The surface covered by this nanobody combined a stretch of strand, the end of a helix and neighbouring loops on a NucA/NucB deoxyribonuclease domain-containing protein from Enterobacterales. All structures and binding effects described here came from computation, not experiment.

Target sequence: MDPWGQKGCKVTIGDKKTHDIVLTLTKSEYKEAFGHLADFITKKGNDIFTVDRTGATNRRRLSLQNYSTKTGFDRDEFPMAMFKEGGKGASVRYISISDNRGAGSSISHALSPYPDGTKVKIIVE

Starting nanobody: QVQLQESGGGLVQAGGSLRLSCAASGNISSDDPMGWYRQAPGKEREFVAAIFSPDRIFYADSVKGRFTISRDNAKNTVYLQMNSLKPEDTAVYYCASLPYQYWGQGTQVTVSS

Computed backbone of the complex, before any changes:
């Protein structure tokens, strides 16, 4: 683990068949964002996501287009726009700004070494 | 403890070729994902190529078609074959063991025009 870089995020080797890496999230570190993520995975049964930063801006626009801003909150989206599976129809939840920014920063930093096309299995503990 | 040793860098004219080697020691499995990154002076380190498995090989757009990453499991070594080199490929090249973030010391590649 790199203790100065990623709170609540750990990356390990994937199964070399369905996913390249496993991203393990510690729910207690960012209860709202990681809780939203855990709920999504449980409800939809999809836990493998493909990194695609090139399309992220457009996917975020599409996922949030019908959700107004709310003072004091961020619109947390899942799947995140950095994943190909995000965009229109993504799950959106209003959560605290500090939780959303921290979770997003930690995930982005943990995944920063990996190129677009990387398949990530996400586990929330 | 894991150690990575890069070699094969040097000075080459534009259009030339070099082959970089990354010898791994310690507890690196021949199945561990490995990658190459590079850093030019004054710039941030950037992704070049990675091999997760024989079927999962990735390249930066700037090197596709010119560079090839490969692995020799018997030697516990990863290679970066660099063809059609350009001056903009000049950088220190680093080998990395993913996801454990072990890094080598780097090897200098200088491409003259």
């Amino acid at each position: 683990m790199d203790p100065w870089g990623q709170k609540g995020c750990k990356v390990t080797i994937g199964d070399k068949k369905t996913h390249d890496i496993v991203l393990t999230l510690t729910k207690s570190e960012y209860k709202e964002a990681f809780g939203h993520l855990a709920d999504f995975i449980t409800k939809k049964g999809n836990d493998i996501f493909t990194v695609d930063r090139t399309g992220a801006t457009n996917r975020r626009r599409l996922s949030l287009q019908n959700y107004s801003t709310k003072t004091g909150f961020d619109r947390d989206e899942f799947p995140m726009a950095m994943f190909k599976e995000g965009g229109k129809g993504a799950s959106v939840r209003y959560i605290s700004i500090s939780d959303n920014r921290g979770a997003g920063s930690s995930i982005s930093h943990a995944l920063s070494p990996y190129p677009d096309g990387t398949k990530v299995k996400i586990i929330v503990e | 403890q894991v150690q990575l040793q890069e070699s094969g860098g040097g000075l080459v004219q534009a259009g030339g070729s070099l082959r970089l080697s990354c010898a791994a020691s310690g507890n690196i499995s021949s199945d561990d994902p490995m990658g190459w990154y590079r850093q030019a002076p004054g710039k941030e380190r950037e992704f070049v190529a990675a091999i997760f498995s024989p079927d999962r090989i990735f390249y930066a757009d700037s090197v596709k078609g010119r560079f090839t990453i490969s692995r020799d499991n018997a030697k516990n070594t990863v290679y970066l074959q660099m063809n059609s080199l350009k001056p903009e490929d000049t950088a220190v090249y680093y080998c990395a063991s993913l996801p454990y973030q072990y890094w080598g010391q780097g090897t200098q590649v200088t491409v003259s025009s």

Residues are numbered sequentially along each chain, not by an antibody scheme. At the start, the binder's CDR1 met target I13 and K16, CDR2 lay against the patch around target D20, Y114 and G117, and CDR3 covered target I13 and Y114. Binder framework residues Y37 and F47 met target P113 and P115. Each mutant was compared with the baseline, the best design up to that point.

## F52→R

F52→R in CDR2 greatly reduced predicted binding. The phenylalanine had rested against target D20 and Y114, and the mutant could not be placed reliably. Although arginine might have paired with the aspartate, this spot probably needed the flat, nonpolar ring.

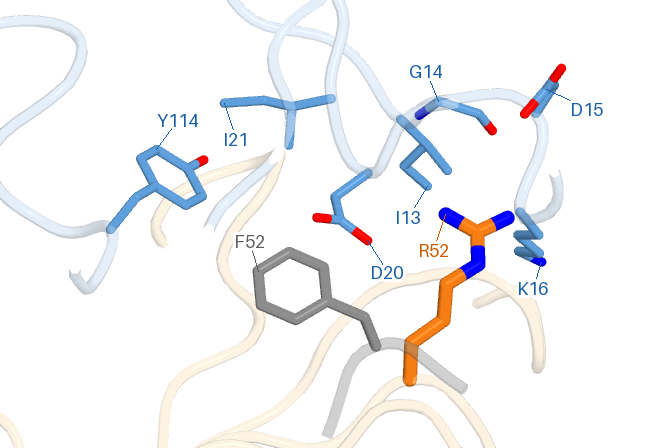
F52→R overlaid on the baseline pose, with the old side chain gray, the new one orange, and target residues, including D20 and Y114, blue. The close-ups each come from a single predicted structure, whose polar contacts are dashed; the discussion ignores those that don't recur across predictions.

## R56→L

Predicted binding fell sharply with R56→L in CDR2. The arginine had formed a salt bridge with target D20 and a hydrogen bond to the backbone of target G117. No dependable pose emerged, but leucine can supply neither interaction, which presumably outweighed any relief from repulsion by target K119.

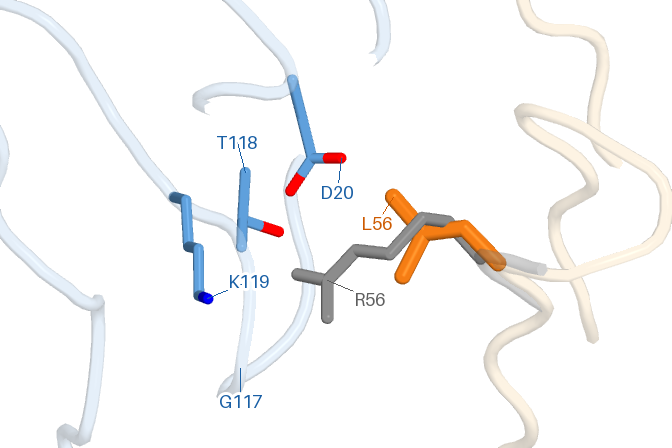
R56→L overlaid on the baseline pose, near target D20, G117 and K119.

## P99→L

P99→L in CDR3 improved predicted binding and entered the baseline. Proline had touched only target I13, whereas leucine extended along V11, T12 and I13, probably burying more of that strand. Nearby, binder L98 gained contact with target P113, and binder Q101 gained hydrogen bonds to target Q6 and the H109 backbone. Removing the rigid proline may also have let the loop settle.

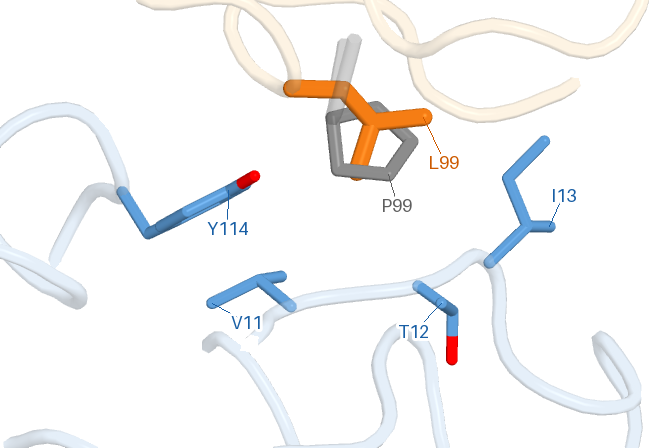
P99→L beside target V11, T12, I13 and Y114.

## Q101→D

With Q101→D in CDR3, predicted binding was reduced. Glutamine had bonded to target Q6 and the H109 backbone while leaning on P113, but aspartate held no lasting contact. Its side chain is shorter and cannot donate a hydrogen bond, which likely explained the loss.

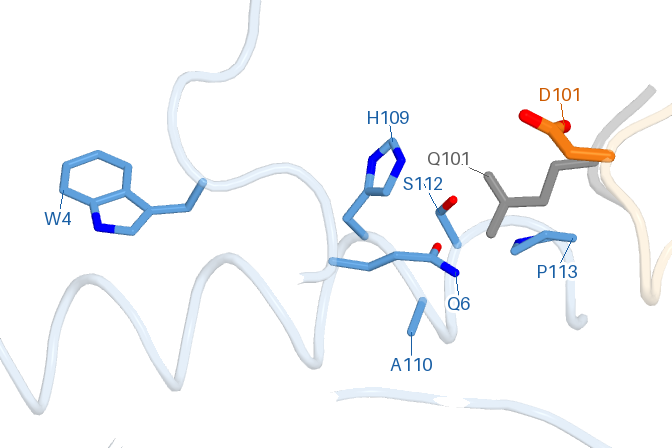
Q101→D near target Q6, H109 and P113.

## F58→L and L99→W

Combining F58→L in CDR2 with L99→W in CDR3 strongly reduced predicted binding. Both positions kept their target partners: P115 and G117 for position 58, and V11 through I13 for position 99. However, binder F52 lost target P115, binder L98 lost target P113, and binder Q101 lost its bond to target Q6. The bulky tryptophan may have disturbed the fit, but neither mutation was tested alone.

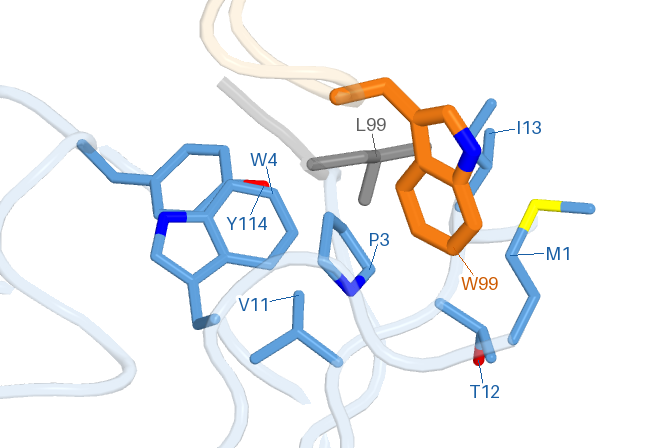
L99→W beside target V11, T12 and I13.

## L98→Y

L98→Y in CDR3 left predicted binding essentially unchanged and was not kept. Leucine had contacted target P113 and Y114, with a backbone hydrogen bond to the latter. Tyrosine stayed against Y114 and reached target W4 but gave up the other interactions, apparently an even trade.

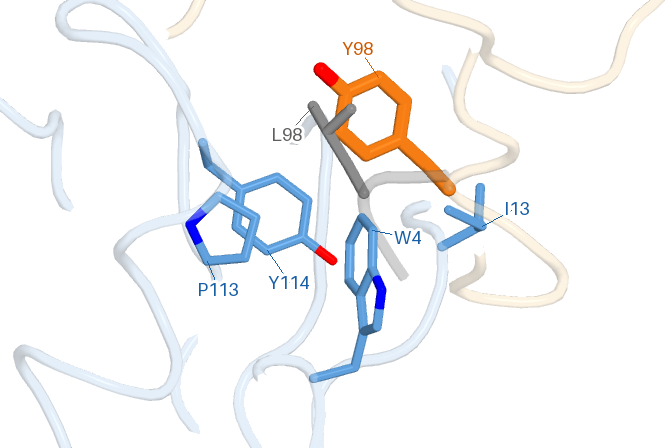
L98→Y among target W4, P113 and Y114.

## L99→F and Q101→W

The CDR3 pair L99→F and Q101→W reduced predicted binding by a wide margin. Phenylalanine retained the strand contacts and added target I21. Tryptophan lay against target P3 and W4, abandoning glutamine's hydrogen bonds and its contact with target P113. The added aromatic packing seemingly could not replace that attachment, though either mutation could have been responsible.

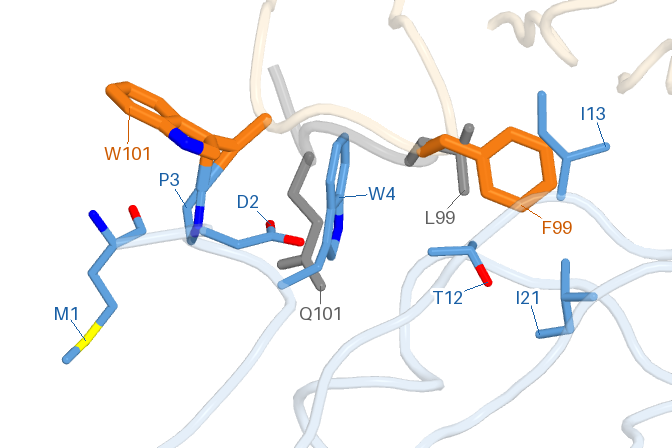
L99→F and Q101→W with target P3, W4, I13 and I21.

## D31→V and Q101→M

Predicted binding dropped when D31→V in CDR1 accompanied Q101→M. Aspartate had held target K16 through a salt bridge and a backbone hydrogen bond, while valine only grazed target I13 and K16. Methionine touched target W4 and P113 without glutamine's hydrogen bonds. Both sites lost polar interactions, so the cost could not be assigned to one.

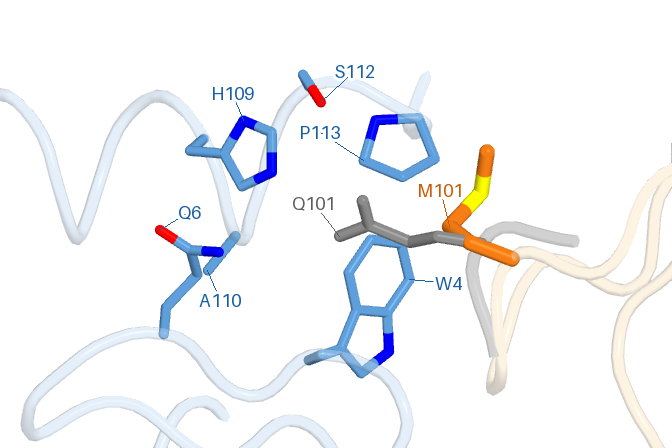
Q101→M near target W4, H109 and P113.

## D55→E

D55→E in CDR2 made no appreciable difference to predicted binding, and the baseline stood. Neither acid contacted the target consistently, so lengthening the side chain while keeping its charge probably mattered little.

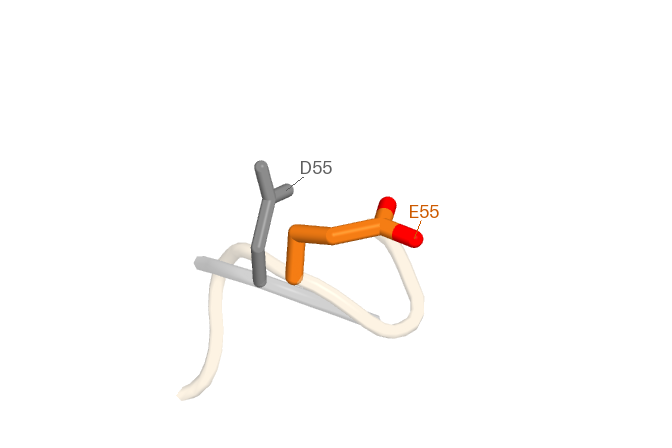
D55→E, with no target residue near enough to show.

## D31→Y and L98→M

The mutant carrying D31→Y and L98→M was about level with the baseline in predicted binding and was set aside. Methionine, also nonpolar, reproduced leucine's interactions with target P113 and Y114. Tyrosine lay against target K16 without the salt bridge or backbone bond, suggesting that these were replaceable, unless methionine masked their loss.

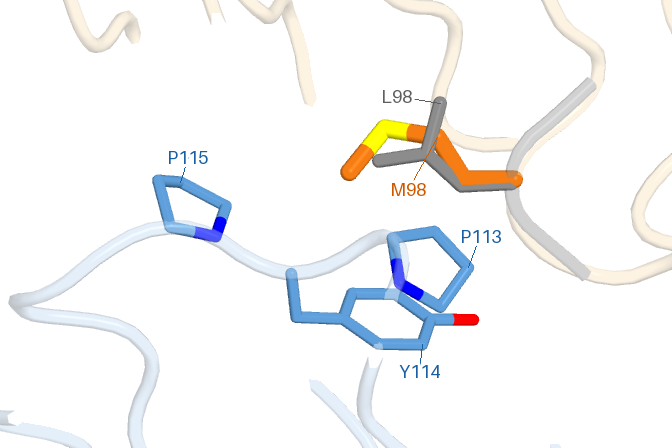
L98→M against target P113, Y114 and P115.

## S53→T and Q101→D

Together, S53→T in CDR2 and Q101→D reduced predicted binding. Threonine reached target K16, where serine had lacked a regular partner. Aspartate again lost glutamine's contacts and merely brushed target M1. Since Q101→D had been unfavourable alone, it was the likelier cause.

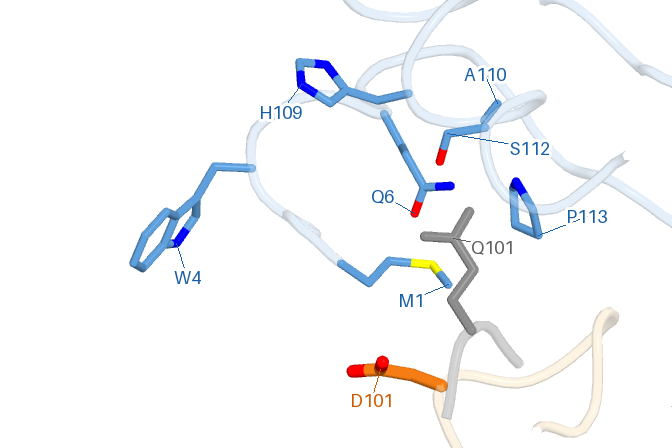
Q101→D with target M1, Q6, H109 and P113.

## I57→K and F58→L

Predicted binding improved with I57→K and F58→L in CDR2, and both joined L99 in the baseline. Position 57 had no persistent target contact before or after, and leucine covered target P115 and G117 as phenylalanine had. Elsewhere, binder R56 added packing against target D20, and binder L99 gained a backbone hydrogen bond to target Y114, while binder F52 lost target P115 and binder Q101 lost target Q6.

These contacts did not clearly explain the gain or single out either mutation. The result did suggest that tryptophan had been the problem in the earlier F58→L and L99→W pair.

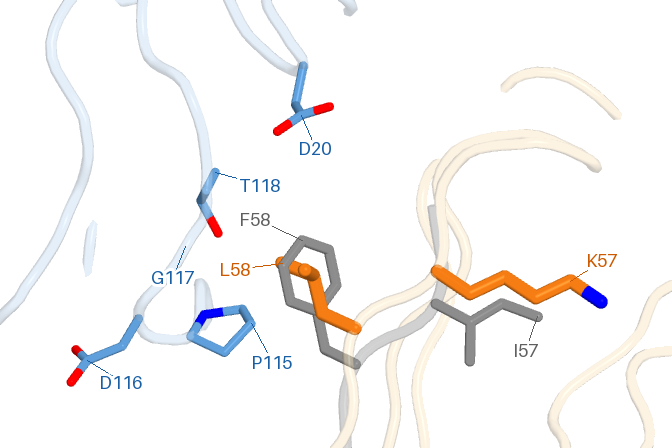
I57→K and F58→L near target P115, D116 and G117.

## Q101→R

After Q101→R, predicted binding was effectively unchanged, so glutamine stayed. Arginine preserved the hydrogen bonds to the target's H109 and A110 backbone and added others to Q6, H109 and S112. Binder D31 and L99 lost backbone hydrogen bonds, however, perhaps cancelling the benefit.

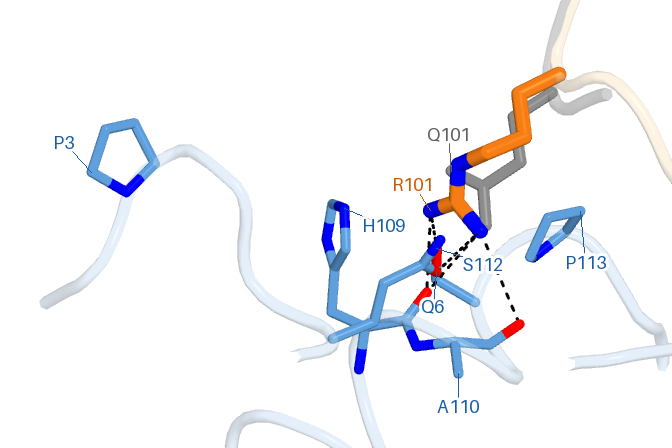
Q101→R beside target Q6, H109, A110 and S112.

## R56→K and L99→E

A large reduction in predicted binding followed R56→K with L99→E. Lysine kept the salt bridge to target D20 but lost the bond to the G117 backbone. Glutamate retained only target I13, plausibly because a charge suited this largely nonpolar patch poorly. The nanobody also shifted, and its F52 lost target Y114 and T118. The contributions of the two mutations could not be separated.

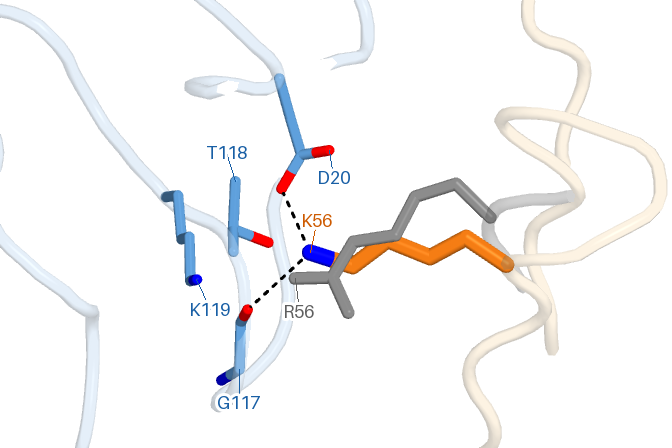
R56→K near target D20, G117 and K119.

## D55→E and Q101→R

Pairing D55→E with Q101→R left predicted binding much as it was, and neither was adopted. Position 55 still had no stable partner. Arginine kept the bonds to the target's H109 and A110 backbone and added one to S112, while binder L99 lost its bond to target Y114. Again, extra contacts brought no evident advantage.

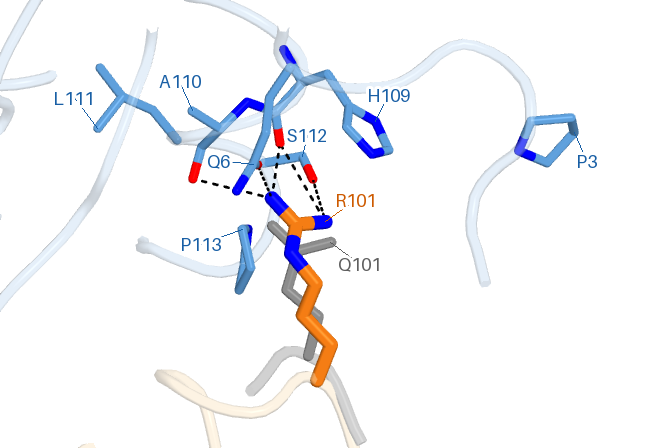
Q101→R with target H109, A110, S112 and P113.

## D55→E on the updated baseline

Retested alone, D55→E again left predicted binding about unchanged and was not retained. Neither side chain engaged the target steadily. Binder D31 lost its backbone bond to target K16 at no apparent cost.

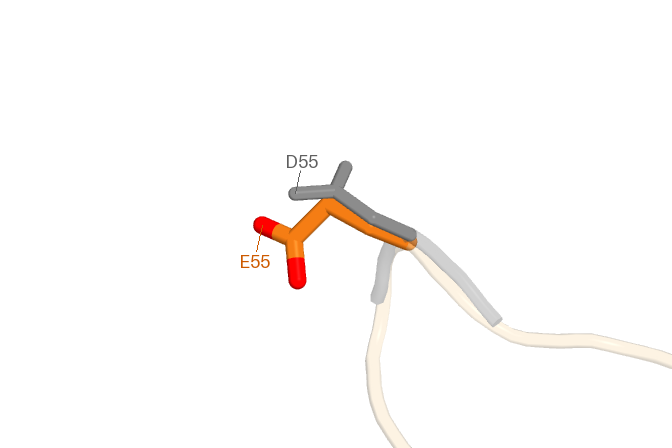
D55→E, with the target too distant to be drawn.

## What the predictions favoured

The best design carried I57→K, F58→L and P99→L, and its predicted binding was greatly improved over the start.

Final nanobody: QVQLQESGGGLVQAGGSLRLSCAASGNISSDDPMGWYRQAPGKEREFVAAIFSPDRKLYADSVKGRFTISRDNAKNTVYLQMNSLKPEDTAVYYCASLLYQYWGQGTQVTVSS

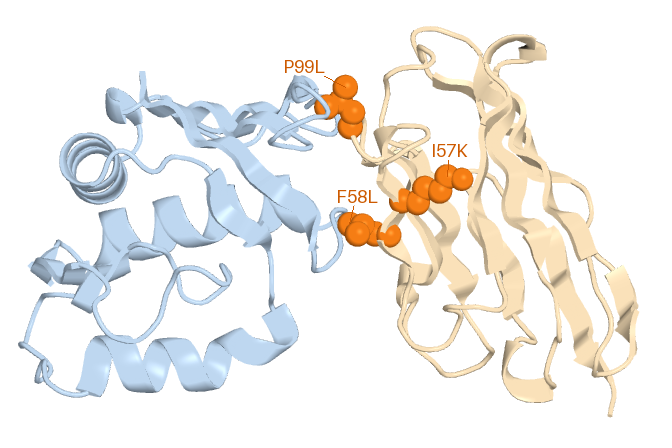
The final complex, with the target pale blue, the binder pale orange and the mutated side chains as orange spheres.

In CDR2, the predictions favoured an aromatic ring at binder position 52 against target D20 and Y114, and arginine at 56 to link target D20 with the G117 backbone. Leucine at 58 suited target P115 when accompanied by lysine at 57. Binder Y37 and F47 supported the same target loop but were never varied.

In CDR3, they favoured leucine at 99 along target V11 to I13, a hydrophobic side chain at 98 against target Y114, and a long hydrogen-bond donor, glutamine or arginine, at 101 for the target backbone at H109 and A110. Elsewhere in the binder, position 55 accepted either acid, and the salt bridge from position 31 appeared negotiable.

The predictions argued against arginine at binder position 52, leucine at 56 and aspartate at 101. Less certainly, because the evidence came from double mutants, they also disfavoured aromatic or acidic side chains at 99 and hydrophobic ones at 101.